# An antibody Fv against a Bacteroidales helix-turn-helix protein

A glycine in a short loop between two helices lay at the centre of the site on the target, a DNA-binding helix-turn-helix protein from Bacteroidales. All structures and binding effects here came from predictions of the complex, not from measurements.

Target: MNIKEQIQKRGFTVSQVAALMTNKNGGKGITQSSLSQIINGNPSLDKLKEIASIIGISVSELLQDETSNIIICPVCGAKLELNKKEE

Starting Fv: VH: QVQLVQSGAEVKKPGASVKVSCKASGYTFTDYVISWVRQAPGQGIEWMGWIEPEDGETNYAQKVQGRVTMTTDRSTSTAYMDLRSLRSDDTAVYYCARSPFKDPGIPFGELGFGVWGQGTTVTVSS VL: DVVMTQSPLSLPVTLGQPASISCRSSQSLLYKNINNVLNWFQQRPGQSPRRLIYKASNRSSGVPDRFSGSGSGTDFTLKISRVEAEDVGFYYCMQGLQTPFTFGGGTKVEIK

Modelled complex:
Amino acid sequence: MNIKEQIQKRGFTVSQVAALMTNKNGGKGITQSSLSQIINGNPSLDKLKEIASIIGISVSELLQDETSNIIICPVCGAKLELNKKEE
Amino acid sequence: QVQLVQSGAEVKKPGASVKVSCKASGYTFTDYVISWVRQAPGQGIEWMGWIEPEDGETNYAQKVQGRVTMTTDRSTSTAYMDLRSLRSDDTAVYYCARSPFKDPGIPFGELGFGVWGQGTTVTVSS
Amino acid sequence: DVVMTQSPLSLPVTLGQPASISCRSSQSLLYKNINNVLNWFQQRPGQSPRRLIYKASNRSSGVPDRFSGSGSGTDFTLKISRVEAEDVGFYYCMQGLQTPFTFGGGTKVEIK
């Protein structure tokens, strides 16, 4: 999973994104170490949407490996293959 | 007064390493990302990477990945750029520059590089 | 990588006359449909670069008001309303939207 790489590619530090994440009380801000644990673990879809919104990309862009058509399932961590659709 | 003061010029042979320092003063060192860029003679400006001083987070340009290490010393408010396995096409003026990153609503590249060091000339010749 | 293309490469100007420098990006620099992440730098002979403009149109502190930036998306312009002798040097645009941060090739401004 390359979420940190996508954050950095978009000109953010992990600390910047952490400052904008929603905490348990509904306010703004979690620690950098808490966000690091989230992105290195199995982040929920809501967390992925939040990160993607902050850095200005789609969730699919956030999860995509740079050179493959594989994405990581946000619920289970399983690799999912994107296939070209016909018709 | 906010300043970034860099170490002096270096002359190196191919295969050697160089470590350029960038001493910050007049501001809270950990509130800004330090980027390193370089400018070869008669060429444009090339970004090399950045370091966040508070936790040491780094991001390196692909062209120098594997040859560069960026570090900081918070006790002296100094950033370092160590470039290894020098080649003649590494001959350039190297600059450090800072960007604010404690403004969480924007990417730090939006504000660009507001303060620059004076530059360090590195010459790599056989 | 985002490619930045500047024109002209060389811009001889007469003192007191306007100057205009163009910068184009290979993709839109508009962040969240709000801010264009485009910066302009001046590098006088023998000096380090100095930021003139950030977010396409915002002048940095201490930059004279004869400098202005405009444009959106992929097309940007730096204007100097009345060129002065101290304006000689190189001008670079830079995109800060995504790494690697990339610069235009530069425009040399010199007095005729």
């Amino acid at each position: 999973m390359n979420i940190k790489e996508q954050i950095q590619k978009r000109g953010f530090t992990v600390s910047q994104v952490a400052a904008l994440m929603t905490n348990k009380n509904g306010g703004k801000g979690i620690t950098q170490s808490s966000l690091s644990q989230i992105i290195n673990g199995n982040p929920s879809l809501d967390k992925l949407k939040e990160i993607a919104s902050i850095i200005g990309i789609s969730v699919s862009e956030l999860l995509q490996d740079e050179t493959s058509n594989i994405i990581i399932c946000p619920v289970c961590g399983a690799k999912l293959e994107l296939n070209k659709k016909e018709e | 007064q906010v300043q970034l003061v860099q170490s002096g010029a270096e002359v190196k042979k191919p295969g050697a390493s160089v470590k350029v320092s960038c001493k910050a003063s007049g501001y809270t060192f950990t509130d800004y990302v330090i980027s390193w860029v370089r400018q070869a003679p008669g060429q444009g400006i090339e970004w090399m990477g950045w370091i966040e001083p508070e936790d040491g987070e780094t991001n390196y340009a692909q062209k120098v990945q594997g040859r560069v290490t960026m570090t900081t010393d918070r006790s002296t408010s100094t950033a370092y750029m160590d470039l290894r396995s020098l080649r003649s096409d590494d001959t350039a003026v190297y600059y450090c520059a800072r960007s604010p990153f404690k403004d969480p609503g924007i990417p730090f590249g939006e504000l660009g590089f507001g303060v620059w060091g004076q530059g360090t000339t590195v010459t790599v010749s056989s | 990588d985002v490619v930045m293309t500047q024109s002209p490469l060389s811009l001889p100007v007469t003192l007191g006359q306007p100057a205009s420098i163009s910068c184009r990006s290979s993709q839109s620099l508009l962040y969240k449909n709000i801010n264009n992440v485009l910066n302009w730098f001046q590098q006088r002979p023998g000096q380090s670069p100095r930021r003139l403009i950030y977010k396409a149109s915002n002048r940095s502190s201490g930059v004279p008001d004869r400098f202005s930036g405009s444009g959106s998306g992929t097309d940007f312009t730096l204007k100097i309303s009345r060129v002065e002798a101290e304006d000689v040097g190189f001008y670079y645009c830079m995109q800060g939207l995504q790494t690697p941060f990339t610069f235009g090739g530069g425009t040399k401004v010199e007095i005729k």

Numbering is sequential along each chain rather than by an antibody scheme. Antibody residues are marked heavy or light, and all others belong to the target. Each trial mutated the parent sequence, meaning the best design up to that point.

## The central loop and its flanks

Trial 1 combined heavy P107S and light Q98V. The proline had rested against loop residues G11 and F12, and the glutamine against K9. The variant ranked far worse and could not be placed reliably. Serine may have been too flexible and polar to replace the ring, though either mutation could have been responsible.

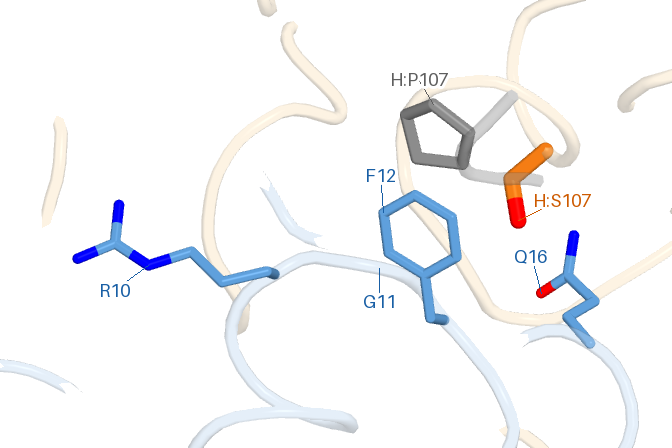
Heavy P107S overlaid on the parent pose near G11 and F12, with the old side chain gray, the new one orange and target residues blue. Throughout, dashed lines are the polar contacts of just the one model drawn; the text goes by what most predictions agree on, which may be fewer bonds.

Trial 2 made heavy E57I and heavy G105Y. The glutamate had hydrogen-bonded to Q8 and the V14 backbone while contacting T13 and V14; the glycine had grazed L20. The pair was predicted to be harmful, and its pose was uncertain. Isoleucine's side chain cannot make those hydrogen bonds, which was one plausible cost.

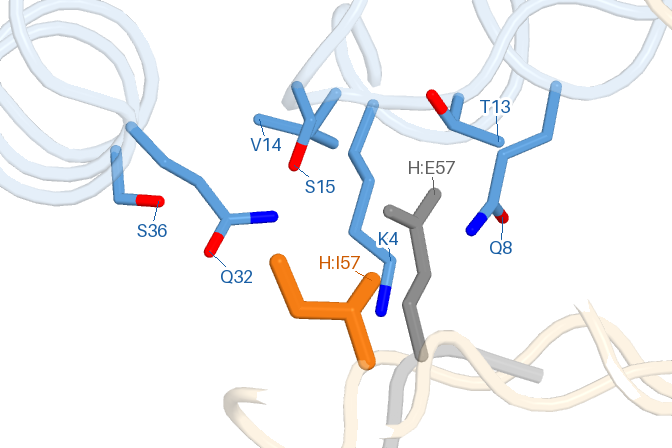
Heavy E57I near Q8, T13 and V14.

In trial 3, light L97I and light F101G changed residues that had only brushed the target, the leucine at K9 and R10, the phenylalanine at G11. By the model, binding became far less likely. No dependable pose emerged. Such faint contacts hardly explained the drop, so these side chains may have supported the antibody's own loops.

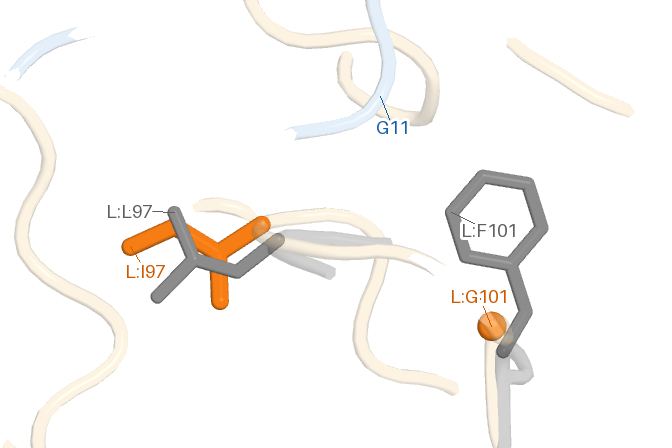
Light L97I and light F101G overlaid on the parent pose near G11.

Trial 4 paired heavy E57R, at the glutamate bonded to Q8 and V14, with heavy P107I, at the proline against G11 and F12. It ranked far worse, with no trustworthy placement. Swapping a hydrogen-bond acceptor for a long cationic donor could have hurt, as could losing the ring.

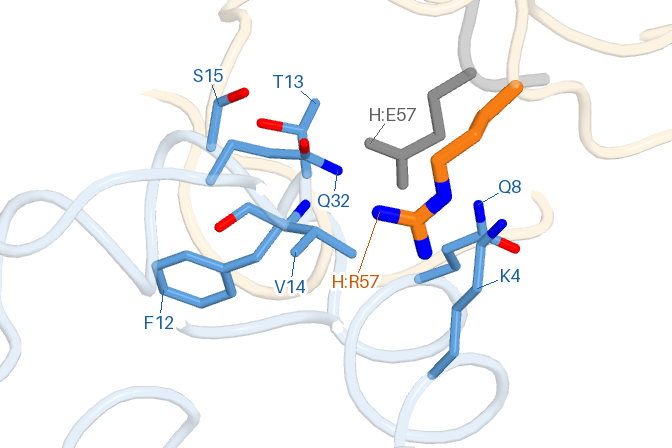
Heavy E57R overlaid on the parent pose near Q8, T13 and V14.

Trial 5 joined heavy P107I with light Y31F. The proline had lain on G11 and F12, while the tyrosine had skimmed F12 and I54 through G56. This design was less likely to bind, by the model, and its pose was unresolved. Proline's rigidity may have helped shape CDR-H3.

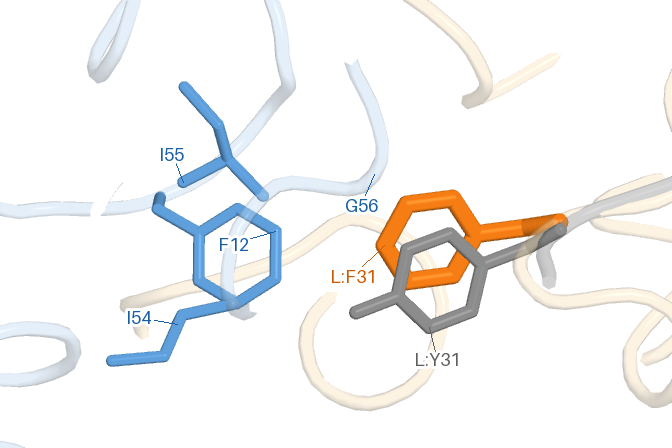
Light Y31F overlaid on the parent pose near F12, I54, I55 and G56.

Trial 6 brought together heavy E57R and heavy F108Y. The glutamate had held Q8 and V14; the phenylalanine had covered G11 through T13, with a main-chain hydrogen bond to G11. The mutations were predicted to be very harmful. Without a reliable pose, any cost of the added hydroxyl could not be told from that of the arginine.

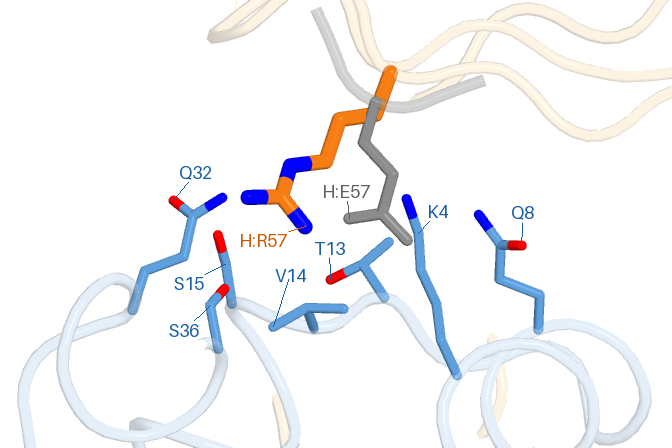
Heavy E57R near Q8, T13, V14 and S15.

## CDR-H3, CDR-H2 and the helix at S15 and Q16

Trial 7 introduced heavy G109Q and heavy E110V. The glycine had just reached G11, and the glutamate had made no lasting target contact. The result ranked far better and became the parent sequence. Neither position gained a contact, although heavy N59 formed a hydrogen bond to Q8. The benefit may have been indirect, through the shape or charge of CDR-H3.

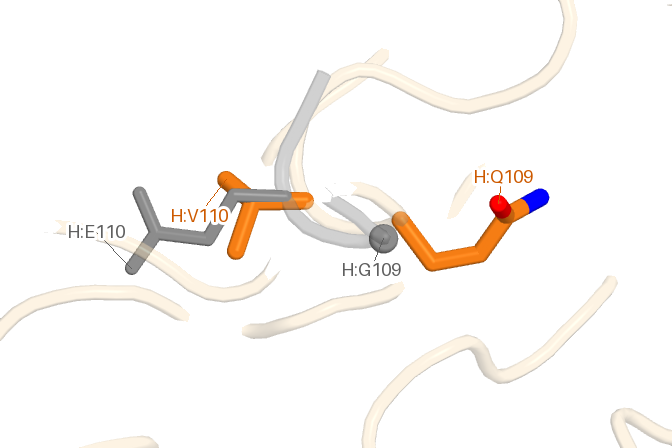
Heavy G109Q and heavy E110V, with no target residue close enough to draw.

Trial 8 replaced two phenylalanines through heavy F101N and light F101I. The heavy ring had leaned on T13 and Q16, and the light ring had grazed G11. Binding was less likely, by the model. The asparagine scarcely reached Q16 and the isoleucine had no stable contact. Heavy F108 gained packing with Q16 and light Q98 a hydrogen bond to R10, apparently too little to offset the missing rings.

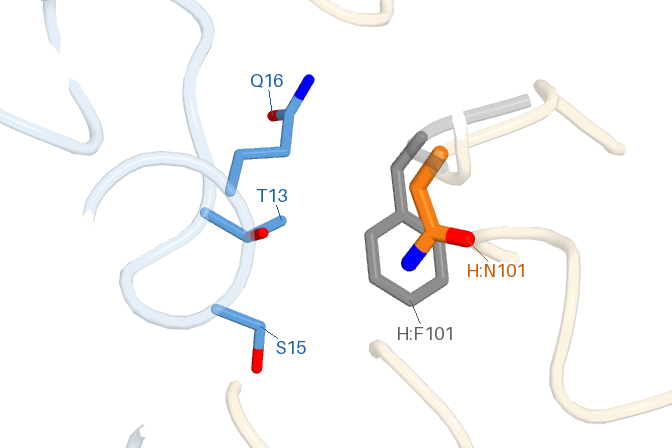
Heavy F101N near T13, S15 and Q16.

Trial 9 made heavy D55L and heavy D103T. The first aspartate had hydrogen-bonded to S15, the second through its backbone to Q16. Predicted to be helpful, both mutations were carried forward. The leucine settled against Q32 and the threonine only brushed Q16. Light Y31 gained packing with I55 and light F101 with G11, while heavy E52 lost its S15 bond and heavy P104 its L20 packing. A small shift in seating, or less negative charge, may have outweighed those losses.

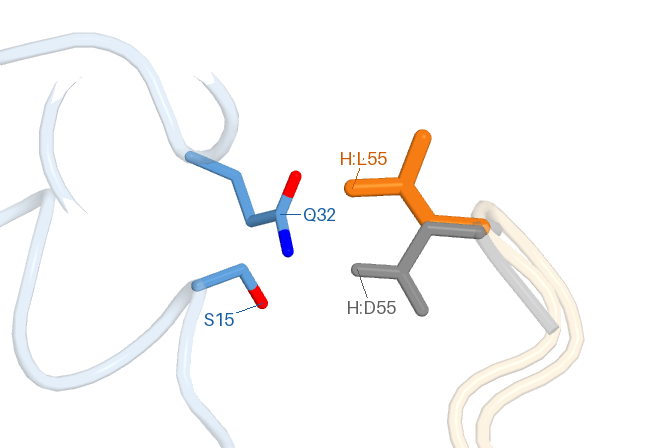
Heavy D55L near S15 and Q32.

## The light chain at K9, R10 and I55

Trial 10 tested light Q98A and light T99Q. Both original residues had lain against K9, with the glutamine hydrogen-bonded to R10 and the threonine bonded backbone to backbone with K9. The variant ranked far worse. Light Q99 preserved the threonine's contacts, but the alanine lost R10 and only grazed K9, and light Y31 lost its I55 packing. Alanine was perhaps too small to cover this edge.

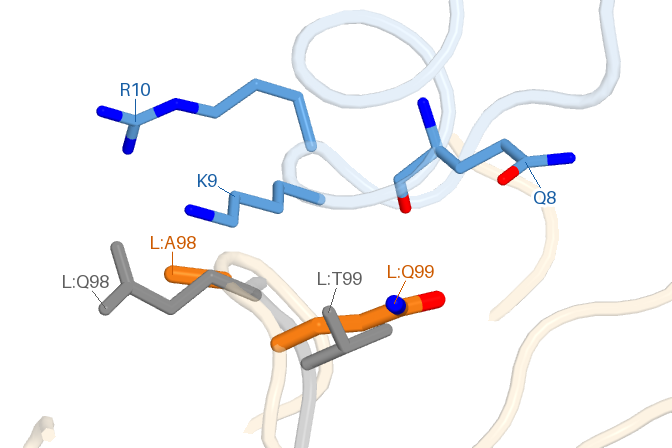
Light Q98A and light T99Q near Q8, K9 and R10.

Trial 11 combined light Y31F and light T99S. The tyrosine had contacted F12 and I55 and hydrogen-bonded to the I54 backbone; the threonine had held K9. The pair was predicted to be harmless but no improvement, so the parent sequence stayed. Phenylalanine kept the ring packing and serine the backbone bond to K9. Heavy N59 lost its Q8 bond, while light K32 gained one to the I54 backbone, possibly standing in for the missing hydroxyl.

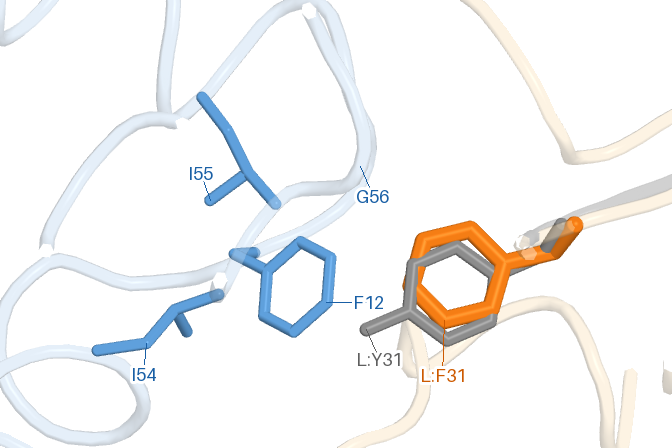
Light Y31F near F12, I54, I55 and G56.

Trial 12 put light Y31F with light Q98E, changing the tyrosine at F12, I54 and I55 and the glutamine at K9 and R10. The model made this design more likely to bind, and it became the parent sequence. The glutamate formed a salt bridge with R10, light L97 also packed against R10, and the phenylalanine covered F12, I55 and G56. Light K32 and heavy N59 changed as in trial 11. Charge pairing was a plausible contributor, but neither mutation was tested alone.

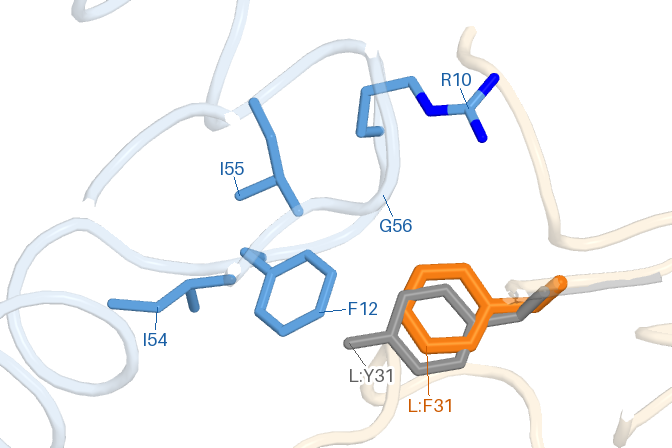
Light Y31F with R10, F12, I55 and G56.

## Ring side chains around the loop and the Q16 helix

Trial 13 made heavy W50D and heavy P107E, where tryptophan had covered Q8 and T13, and proline G11 and F12. These were predicted to be very harmful, leaving no credible pose. Putting two carboxylates where rings had packed probably sacrificed surface contact and made it costly to shed water.

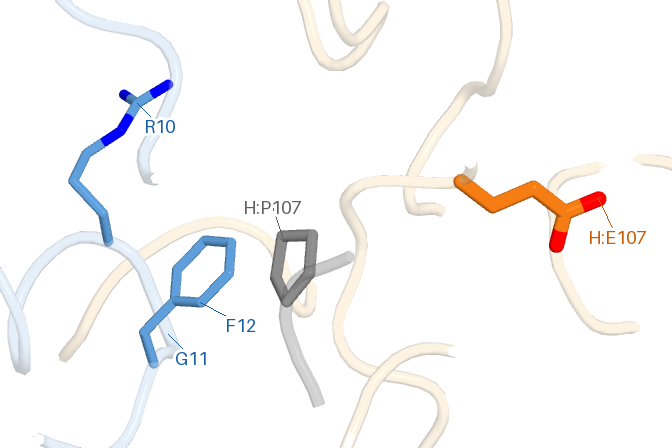
Heavy P107E overlaid on the parent pose near R10, G11 and F12.

Trial 14 paired heavy F101L with light E98P. The phenylalanine had met Q16 through packing and a backbone hydrogen bond, and the glutamate had paired with R10. The design ranked about the same and was not kept. Leucine retained both Q16 contacts, and proline lay against K9. A hydrogen bond to Q16 passed from heavy I106 to heavy T103, and light F101 lost its G11 packing. The salt bridge thus seemed replaceable in this setting.

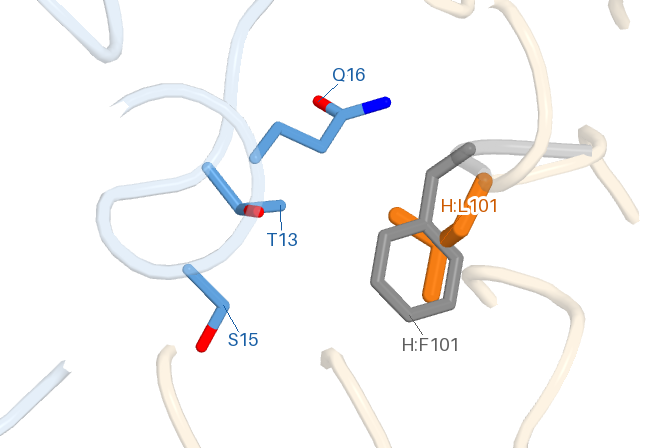
Heavy F101L near T13, S15 and Q16.

In trial 15, light T99Y and light F101S replaced the threonine on K9 and the phenylalanine on G11. The model found binding far less likely. Tyrosine kept the K9 contacts and reached G11, and light E98 gained a salt bridge with K9, but serine made no sustained contact. Losing the ring beside G11, or crowding light position 99, may have cost more than the new contacts returned.

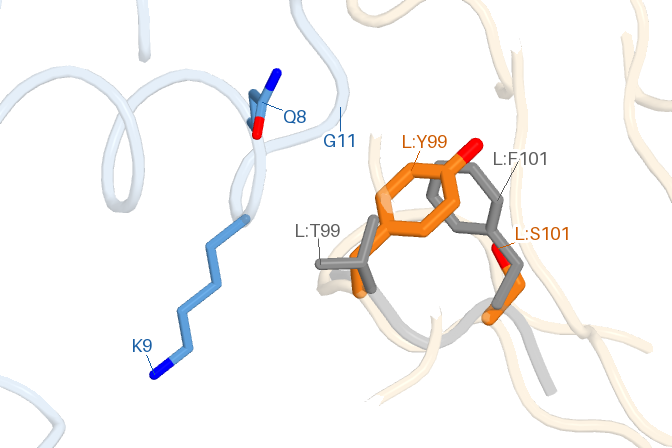
Light T99Y and light F101S near Q8, K9 and G11.

Trial 16 combined heavy F101L and heavy I106E. Both old residues had bonded to Q16 through their backbones, and the phenylalanine had also rested on it. The variant ranked far worse. Both bonds survived, leucine contacted T13 and Q16, and heavy N59 and light E98 gained contacts, though light F101 lost its G11 packing. These changes did not explain the drop. Since the leucine was tolerated in trial 14, the added charge was the likelier cause.

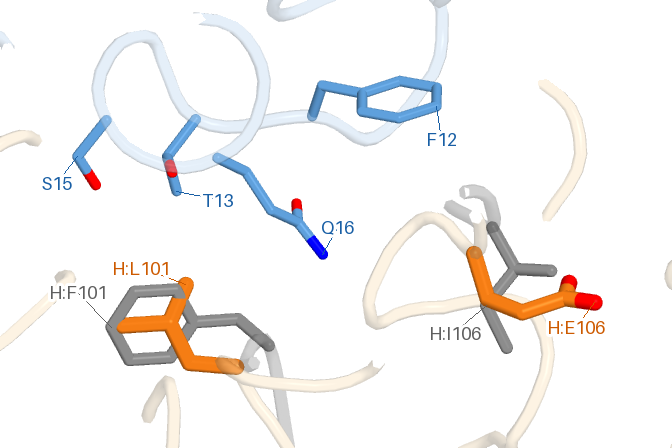
Heavy F101L and heavy I106E near F12, T13, S15 and Q16.

Trial 17 introduced heavy L55P and heavy P104F, where leucine had lain against Q32 and proline had skimmed L20. The mutations were predicted to be harmless but offered no gain, and were not adopted. The new proline kept Q32, phenylalanine pressed against L20, heavy E52 regained its S15 bond and heavy E57 reached K4. Extra contact at this rim apparently added little.

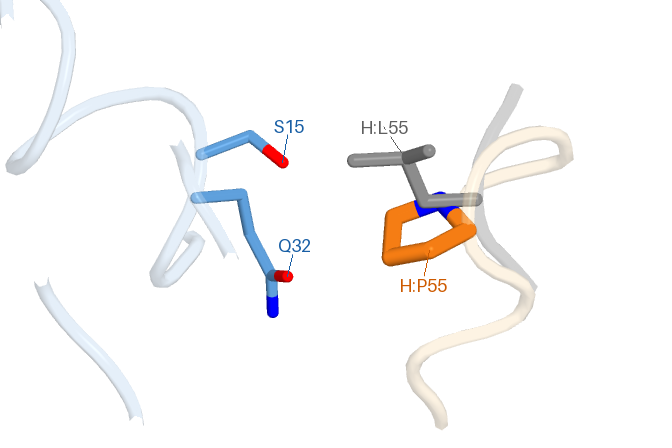
Heavy L55P near S15 and Q32.

## The whole interface

The best design came from trial 12 and ranked far better than the start, with a confidently predicted interface. It carried heavy D55L, heavy D103T, heavy G109Q, heavy E110V, light Y31F and light Q98E.

Final Fv: VH: QVQLVQSGAEVKKPGASVKVSCKASGYTFTDYVISWVRQAPGQGIEWMGWIEPELGETNYAQKVQGRVTMTTDRSTSTAYMDLRSLRSDDTAVYYCARSPFKTPGIPFQVLGFGVWGQGTTVTVSS VL: DVVMTQSPLSLPVTLGQPASISCRSSQSLLFKNINNVLNWFQQRPGQSPRRLIYKASNRSSGVPDRFSGSGSGTDFTLKISRVEAEDVGFYYCMQGLETPFTFGGGTKVEIK

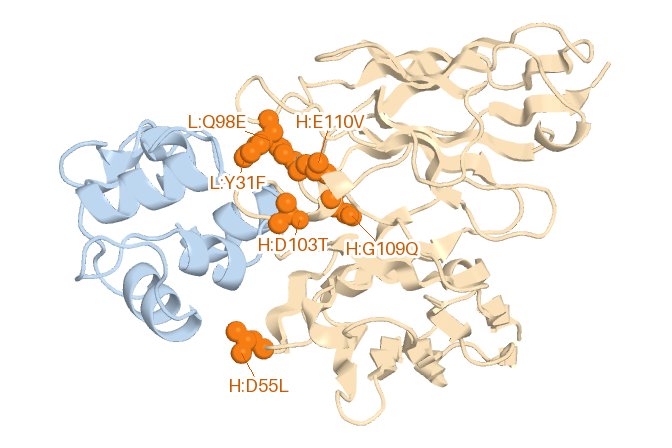
The final complex, with the target pale blue, the binder pale orange and side chains that differ from the start as orange spheres.

The predictions favored rings around the G11 to T13 loop: heavy W50, heavy P107, heavy F108 and light F101. Beside these, they favored a hydrogen-bond acceptor at heavy 57 for Q8 and the V14 backbone, and hydrophobic residues at heavy 101 and heavy 106, whose backbones held Q16. An aromatic ring suited light 31 against F12 and I55, and a small side chain suited light 99 at K9. Glutamate at light 98 complemented R10, although proline was tolerated. Leucine or proline fitted heavy 55 against Q32.

Because mutations always came in pairs, each preference remained an inference. Overall, the predictions favored fewer acidic residues at heavy 55, heavy 103 and heavy 110. They argued against stripping the central rings, replacing heavy E57, enlarging light 99, or adding negative charge at heavy 50, heavy 106 or heavy 107.